Mutations in a minibinder against a tRNA(Ile)-lysidine synthase substrate-binding domain-containing protein

The target is a tRNA(Ile)-lysidine synthase substrate-binding domain-containing protein from Cellulomonadaceae.

Target sequence: MVVDVRVLAGALDAVRRRALRLAAVQAGCPAGSLHRVHVLALDALVVDWHGQGPVDLPGGVAARRACGRLFLGPAGPEHDGRQER

Starting binder sequence: SFEELFKLLLKALYEEFGPELVEALKTRLKELVEKVAEGEEGAKAAREEARRFLEKVEEEYGDKLDEDDLEFLRDLFEQFIRYYYDYFRENR

Predicted structure:
């Protein structure tokens, strides 16, 4: 799942956060496990960007920002910051 | 684009809450566009009408819509009004 940060950054908070929630569910997060803390962590990748690493989400999903895009999808060994590869 | 995001969000509402709510939202938004086209005073009127409409939505759908849903709808209408206000100013 790939999302353009510019479109999201231009939206009001509740619109942006609902869009982020929808994107996470479409990437495989169980809707019942996705809580406010997860949505706000995603939102920080859009509106409070400091070059931070991937956000871990329920259901084995991770989100990261690169090149003006959000990437949401299954967390793999490549996404785990503990991996030495 | 914002228009694509807006359509996706309405589709998600359709899937979650059904066609009756979404059709009511779309109808009201069309009416508000006409007011927004009138300029600054029209946009102010559109915001007040959106507020009153969403209070009726809360009354009718309160058992199905939680507080986050209502906050989302309020921001959705405000975003829509801002988008079309800018659209009409840029395309006049």
């Amino acid at each position: 799942m790939v999302v353009d940060v510019r479109v999201l950054a231009g939206a009001l908070d509740a619109v942006r956060r609902r869009a982020l929630r929808l994107a996470a569910v479409q990437a495989g997060c169980p809707a019942g496990s996705l809580h406010r803390v997860h949505v706000l962590a995603l939102d920080a990748l859009v509106v409070d960007w400091h070059g931070q690493g991937p956000v871990d989400l329920p259901g084995g999903v991770a989100a990261r920002r690169a090149c003006g895009r959000l990437f949401l999808g299954p967390a793999g060994p490549e996404h785990d910051g503990r991996q030495e590869r | 684009s914002f228009e694509e995001l807006f359509k996706l969000l309405l589709k998600a509402l359709y899937e979650e809450f059904g066609p009756e709510l979404v059709e009511a939202l779309k109808t009201r938004l069309k009416e508000l566009v006409e007011k927004v086209a009138e300029g600054e005073e029209g946009a102010k009127a559109a915001r007040e009408e959106a507020r009153r409409f969403l209070e009726k939505v809360e009354e009718e759908y309160g058992d199905k819509l939680d507080e986050d849903d209502l906050e989302f709808l309020r921001d959705l209408f405000e975003q829509f009004i801002r988008y079309y206000y800018d659209y009409f100013r840029e395309n006049r």

All structures and binding outcomes here are computed predictions, and none comes from an assay.

1. The first candidate makes D75E in the starting binder, which serves as the running best. D75, in helix 4, lies against target L12 and A14 and hydrogen-bonds to the A14 backbone. Predicted binding is essentially unchanged. E75 keeps these contacts and also reaches the backbone of target D13. The longer acid seems to do much the same job, with no evident return on the added hydrogen bond, and D75 stays.

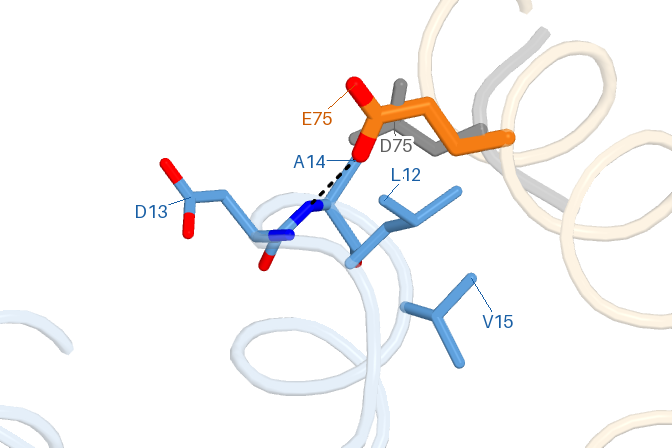
D75E beside target L12, D13, A14 and V15, with the old side chain in gray, the new one in orange and target residues in blue. Throughout, dashed lines are the polar contacts of just the one model drawn; the text goes by what most predictions agree on, which may be fewer bonds.

2. D68E, F72V and E78T all fall in binder helix 4. D68 grazes target R18, F72 rests against target A14, V15 and R18, and E78 lies on target L12. Together they are predicted to impair binding severely, and the candidate is dropped. It has no reliable placement on the target, so new contacts cannot be read. Shrinking F72 to valine plausibly empties a central hydrophobic contact, though the other mutations may contribute.

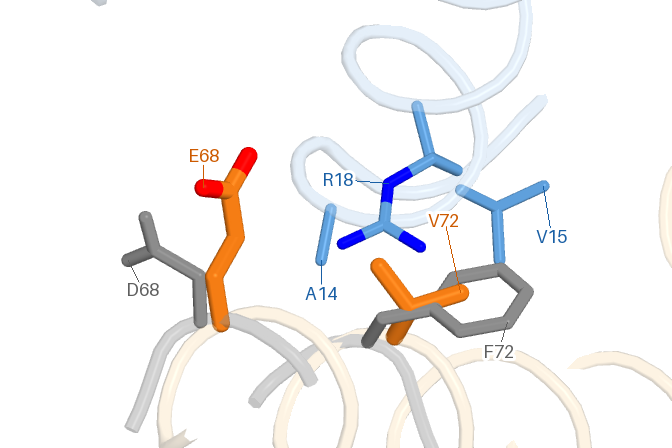
F72V and D68E with target A14, V15 and R18.

3. L5F alters a helix 1 residue that lightly touches target V7, V15 and A19. The mutation is predicted to impair binding and is not kept. F5 sits more fully against those residues and adds target L8, while binder E16 gains a salt bridge with target R18. These contacts do not explain the loss, and they show that a fuller interface need not be a better one.

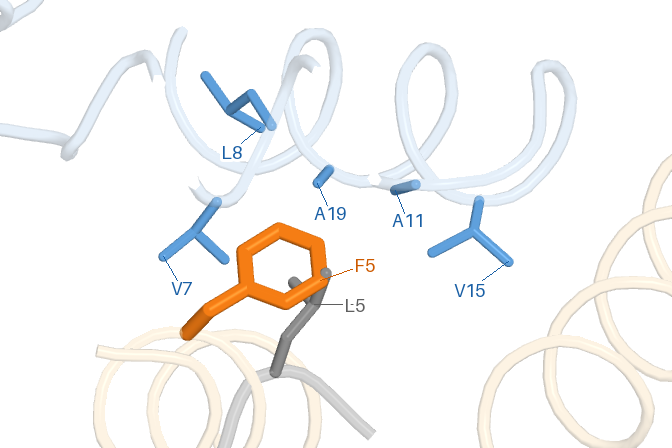
L5F among target V7, L8, A11, V15 and A19.

4. F2M replaces a residue near the start of helix 1 that has no consistent contact with the target. A large improvement in binding is predicted, and this candidate becomes the running best. M2 only brushes target V7, and binder L76 loses its contact with target V15. Flexible methionine may let the end of the helix settle more easily than a rigid ring does, but the contacts alone do not account for so large a gain.

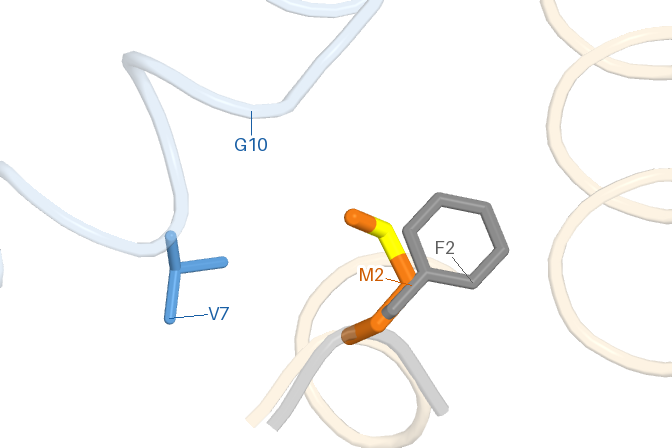
F2M near target V7 and G10.

5. This candidate combines S1L, M2L and E16Q. Binder S1 and M2 both skim target V7, and E16 forms a salt bridge with target R18 in the running best. The set is predicted to impair binding sharply and is discarded. The binder's position on the target becomes uncertain. Neutral glutamine cannot supply the charge that paired with R18, which is one possible cause, but its effect is entangled with the changes at the N terminus.

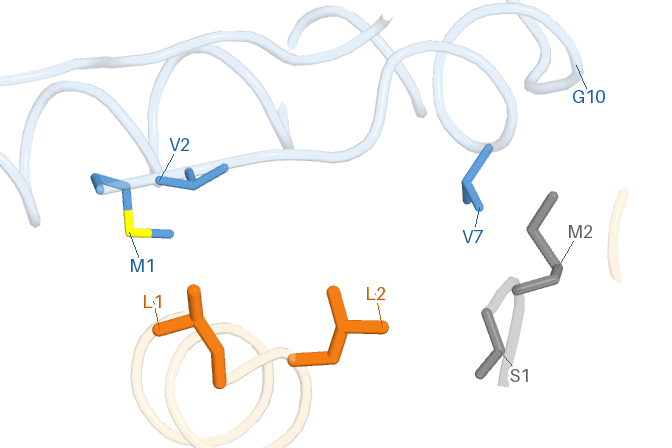
S1L and M2L, laid onto the running best's pose, with target M1, V2, V7 and G10.

6. D75Y returns to the binder aspartate that touches target L12 and A14 and hydrogen-bonds to the A14 backbone. On its own, it is predicted to impair binding greatly, so D75 remains. No dependable bound arrangement emerges. Since glutamate is tolerated here, the likely difficulty is fitting a broad, rigid ring where the target's loop runs into a helix.

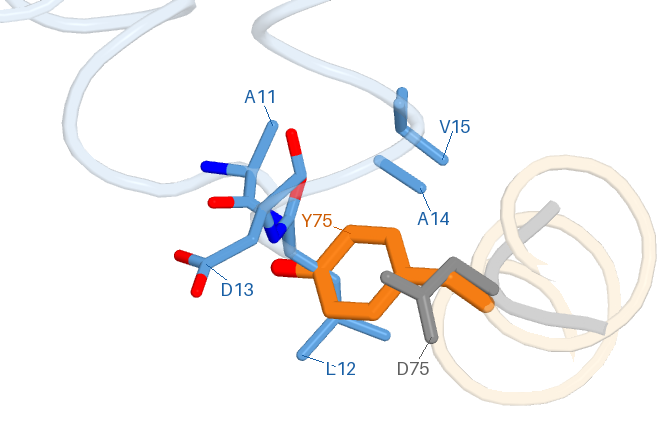
D75Y, laid onto the running best's pose, beside target A11, L12, D13, A14 and V15.

7. Y85F removes a hydroxyl from a helix 4 residue with no lasting target contact. The prediction for binding stays about level. F85 also stays clear of the target, so the hydroxyl probably matters little to the interface. The running best keeps Y85.

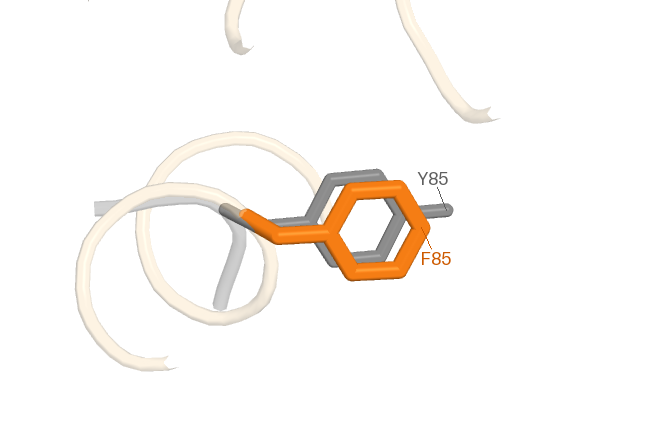
Y85F, with no target residue close enough to be drawn.

8. M2N, L9Q and A12Q put polar amides along binder helix 1. M2 grazes target V7, L9 lies against target R18 and A19, and A12 meets target L22. This combination is predicted to impair binding heavily and is set aside. N2 still grazes V7 and Q12 still meets L22, while Q9 leaves R18 and sits against A19 and L22. Binder L5 also settles onto target A19. Amides probably pay a price for shedding water against this largely nonpolar surface, though no single mutation can be blamed.

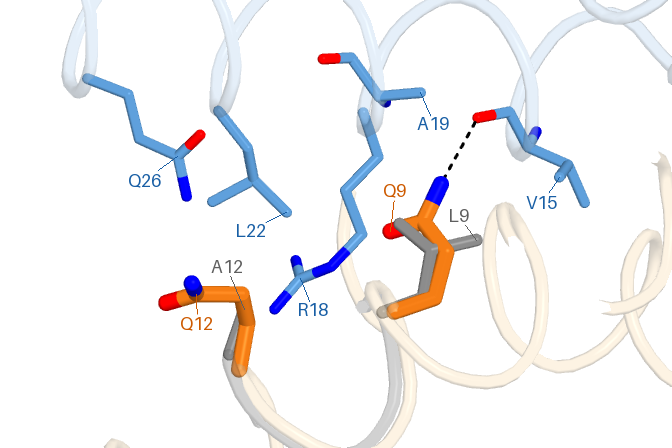
L9Q and A12Q with target V15, R18, A19, L22 and Q26.

9. Y84A cuts back a helix 4 tyrosine that does not regularly touch the target. No real change in binding is predicted. A84 makes no stable contact either, suggesting that even the whole ring adds little to the interface. The mutation is not carried forward.

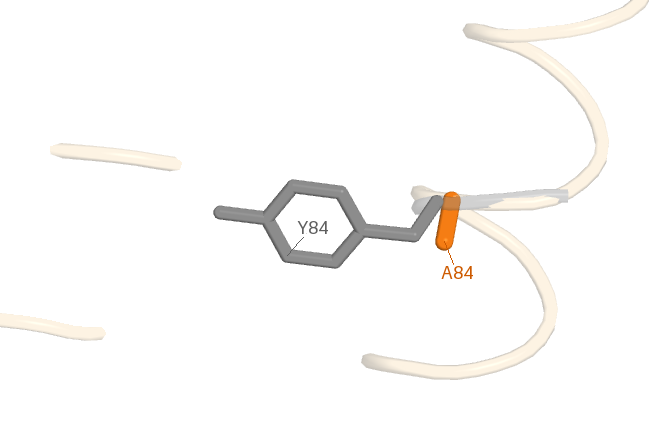
Y84A, with no target residue within drawing range.

10. Next come S1Q, L5A and E78L. Binder S1 brushes target V7, L5 lightly touches target V7, V15 and A19, and E78 rests on target L12. The three are predicted to impair binding by a wide margin, leaving the running best in place. The candidate cannot be placed with confidence. Alanine may leave a gap over the target's valines, and leucine may be a poor substitute for E78 despite the nonpolar neighbor, but neither idea is tested alone.

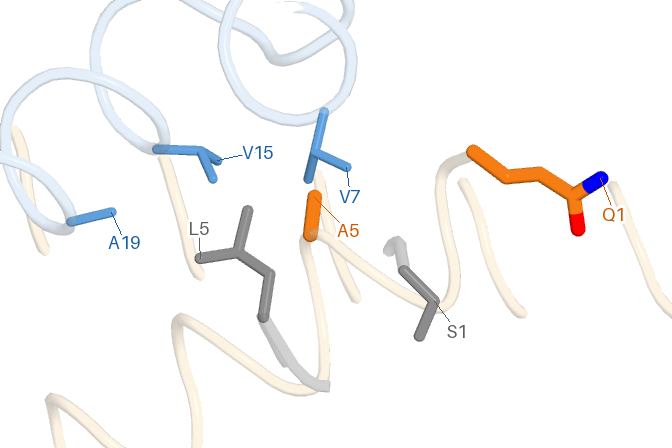
L5A and S1Q near target V7, V15 and A19.

11. S1F, D69Y and Q79Y each introduce an aromatic ring. Binder S1 skims target V7, and D69 forms a salt bridge with target R18. Q79 lies against target A11 and L12 and hydrogen-bonds to the L12 backbone. Predicted binding is severely impaired, and none of the mutations is kept. With no trustworthy pose, the reason must be inferred: the set removes both an acid that pairs with R18 and an amide suited to the target's loop, while adding bulk.

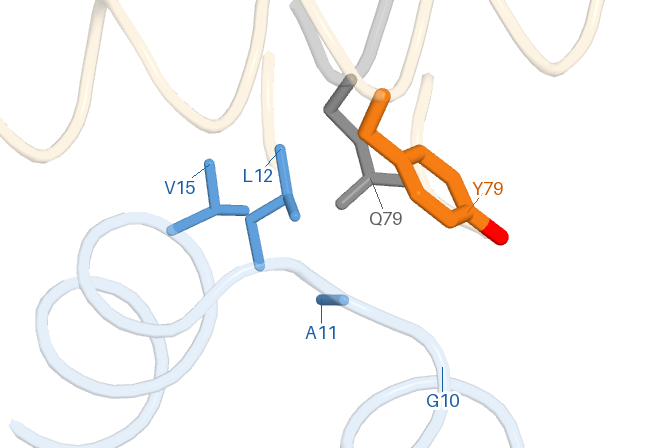
Q79Y, laid onto the running best's pose, with target G10, A11, L12 and V15.

12. This candidate joins L5F, F17W and Q79E. Binder L5 lightly touches target V7, V15 and A19, F17 grazes target R18, and Q79 holds target A11 and L12 with a hydrogen bond to the L12 backbone. It is predicted to impair binding greatly and goes no further. F5 again spreads across target V7, L8, V15 and A19, W17 only grazes R18, and E79 retains the glutamine's contacts. Binder L13 gains target L22 as binder L9 loses R18, hinting at a shift in helix 1. L5F is unfavorable alone in candidate 3 and may contribute, as may a new charge beside the nonpolar loop residues.

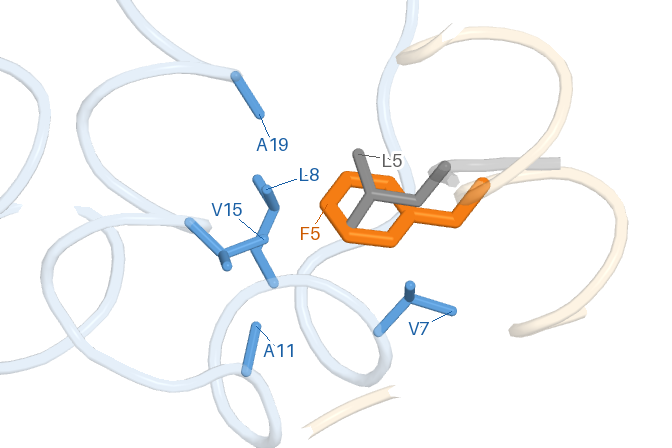
L5F in this combination, surrounded by target V7, L8, A11, V15 and A19.

13. L9E, D75M and Q79F span both contacting helices of the binder. L9 sits against target R18 and A19, D75 against target L12 and A14, and Q79 against target A11 and L12, with the last two also hydrogen-bonding to target backbone. The prediction is a steep loss of binding, and the running best stands. No convincing complex is obtained. Possible causes include putting a charge over A19 and replacing both polar backbone partners with sizable nonpolar groups.

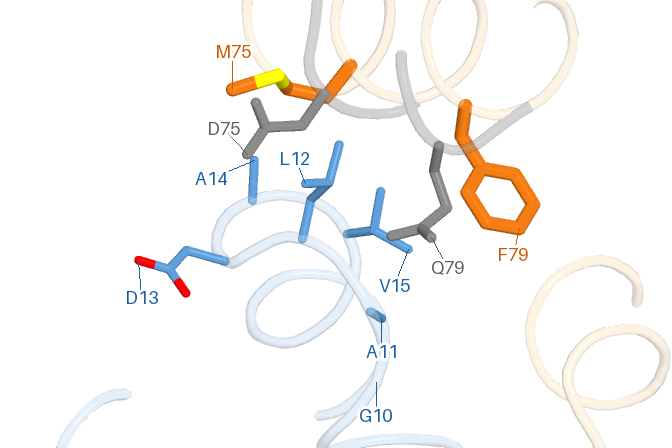
D75M and Q79F beside target G10, A11, L12, D13, A14 and V15.

14. Here L5F accompanies F17L and Q79R. Binder L5 skims target V7, V15 and A19, F17 brushes target R18, and Q79 contacts target A11 and L12, including the L12 backbone. These mutations are predicted to impair binding strongly and are rejected. The bound orientation is unresolved. A long, positive arginine may suit the loop poorly next to the target's own arginines, but the presence of L5F and F17L prevents a firm assignment.

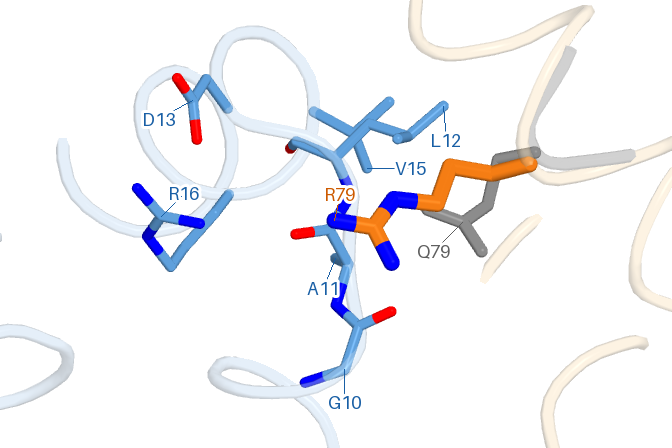
Q79R, laid onto the running best's pose, with target G10, A11, L12, D13, V15 and R16.

15. L5G, D68W and F72W shrink one binder side chain and enlarge two. L5 lightly touches target V7, V15 and A19, D68 grazes target R18, and F72 covers target A14, V15 and R18. The predicted impairment of binding is large, so all three are dropped. The model finds no assured way to seat the binder. Glycine removes a nonpolar contact and can loosen a helix, while tryptophans on neighboring turns may crowd R18.

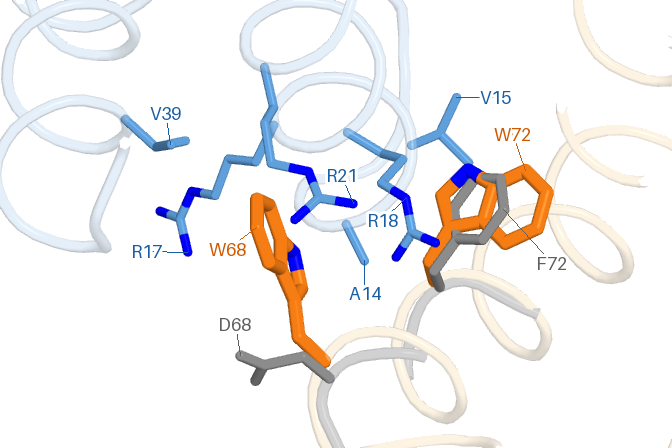
F72W and D68W, laid onto the running best's pose, with target A14, V15, R17, R18, R21 and V39.

16. F17R changes a helix 1 residue that only just reaches target R18. Binding is predicted to remain much the same. R17 has no persistent target contact, and binder M2 now rests against target A11. The position appears peripheral enough for a positive charge to stay out of the way, and the running best keeps F17.

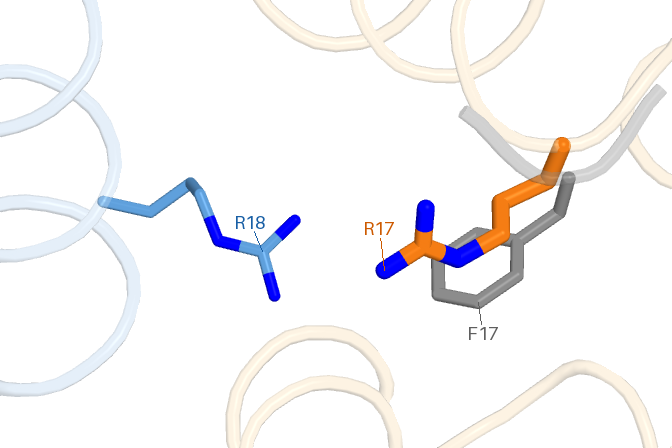
F17R near target R18.

17. This candidate carries L8F, A12G and D75A. Binder L8 brushes target L22, binder A12 sits against that same leucine, and D75 contacts target L12 and A14 with a hydrogen bond to the A14 backbone. The set is predicted to improve binding and becomes the running best. F8 extends over target M1, A19, L22, A23 and Q26, while G12 only grazes L22. A75 keeps target L12 but gives up A14 and the hydrogen bond, and binder F72 also loses A14. The broad new contact of F8 is a plausible source of the gain, perhaps with G12 making room one turn away, but no mutation is isolated.

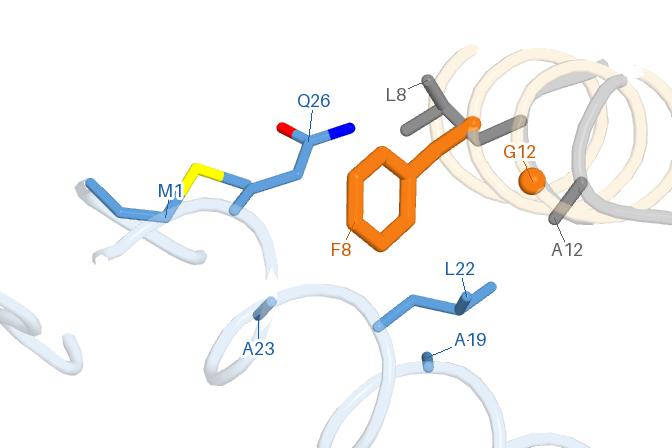
L8F and A12G with target M1, A19, L22, A23 and Q26.

18. D68E lengthens a helix 4 acid that lightly touches target R18. It is predicted to leave binding about where it is. E68 still only grazes R18, and binder E16 loses a salt bridge it makes with target R21 in the running best. The extra length seems to buy nothing at this edge of the interface, so D68 stays.

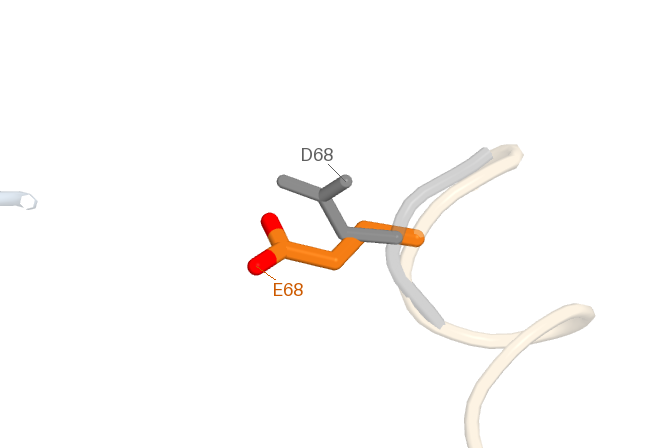
D68E, with no target residue near enough to be shown.

The best design overall is candidate 17, which carries F2M, L8F, A12G and D75A. Its modelled interface is confident, and its predicted binding is far better than that of the starting binder.

Final binder sequence: SMEELFKFLLKGLYEEFGPELVEALKTRLKELVEKVAEGEEGAKAAREEARRFLEKVEEEYGDKLDEDDLEFLRALFEQFIRYYYDYFRENR

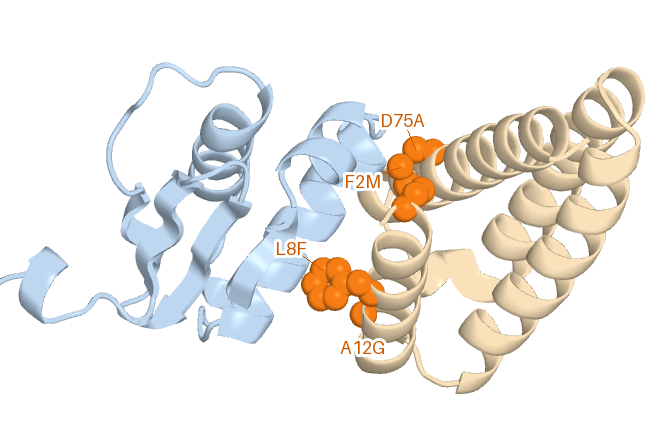
The whole final complex, with the target in pale blue, the binder in pale orange and side chains that differ from the start as orange spheres.

For this target, the predictions favor a nonpolar face on binder helix 1. L5 meets target V7 and L8, F8 covers target M1, A19, L22, A23 and Q26, and L9 lies against target R18 and A19. Methionine is strongly preferred to phenylalanine at binder position 2, and leucine to phenylalanine at position 5. The ring at position 8 is supported only together with small residues at positions 12 and 75.

The favored design also meets the target's arginines with acids: binder E16 pairs with R18 and R21, and D69 with R18. On helix 4, F72 supplies a ring against target V15 and R18, E71 touches target A14, and A75, E78 and Q79 gather around target L12. The amide of Q79 hydrogen-bonds to that residue's backbone while its side chain also meets target A11. The hydrogen bond from binder position 75 appears dispensable, and the single mutations at positions 17, 68, 84 and 85 make little predicted difference.

The predictions argue most directly against tyrosine at binder position 75 and phenylalanine at position 5. They also disfavor combinations that make the helix 1 face polar, shrink L5, resize F72, remove the acids at 16 or 69, or replace E78 or Q79, though each of those warnings rests on several mutations made at once.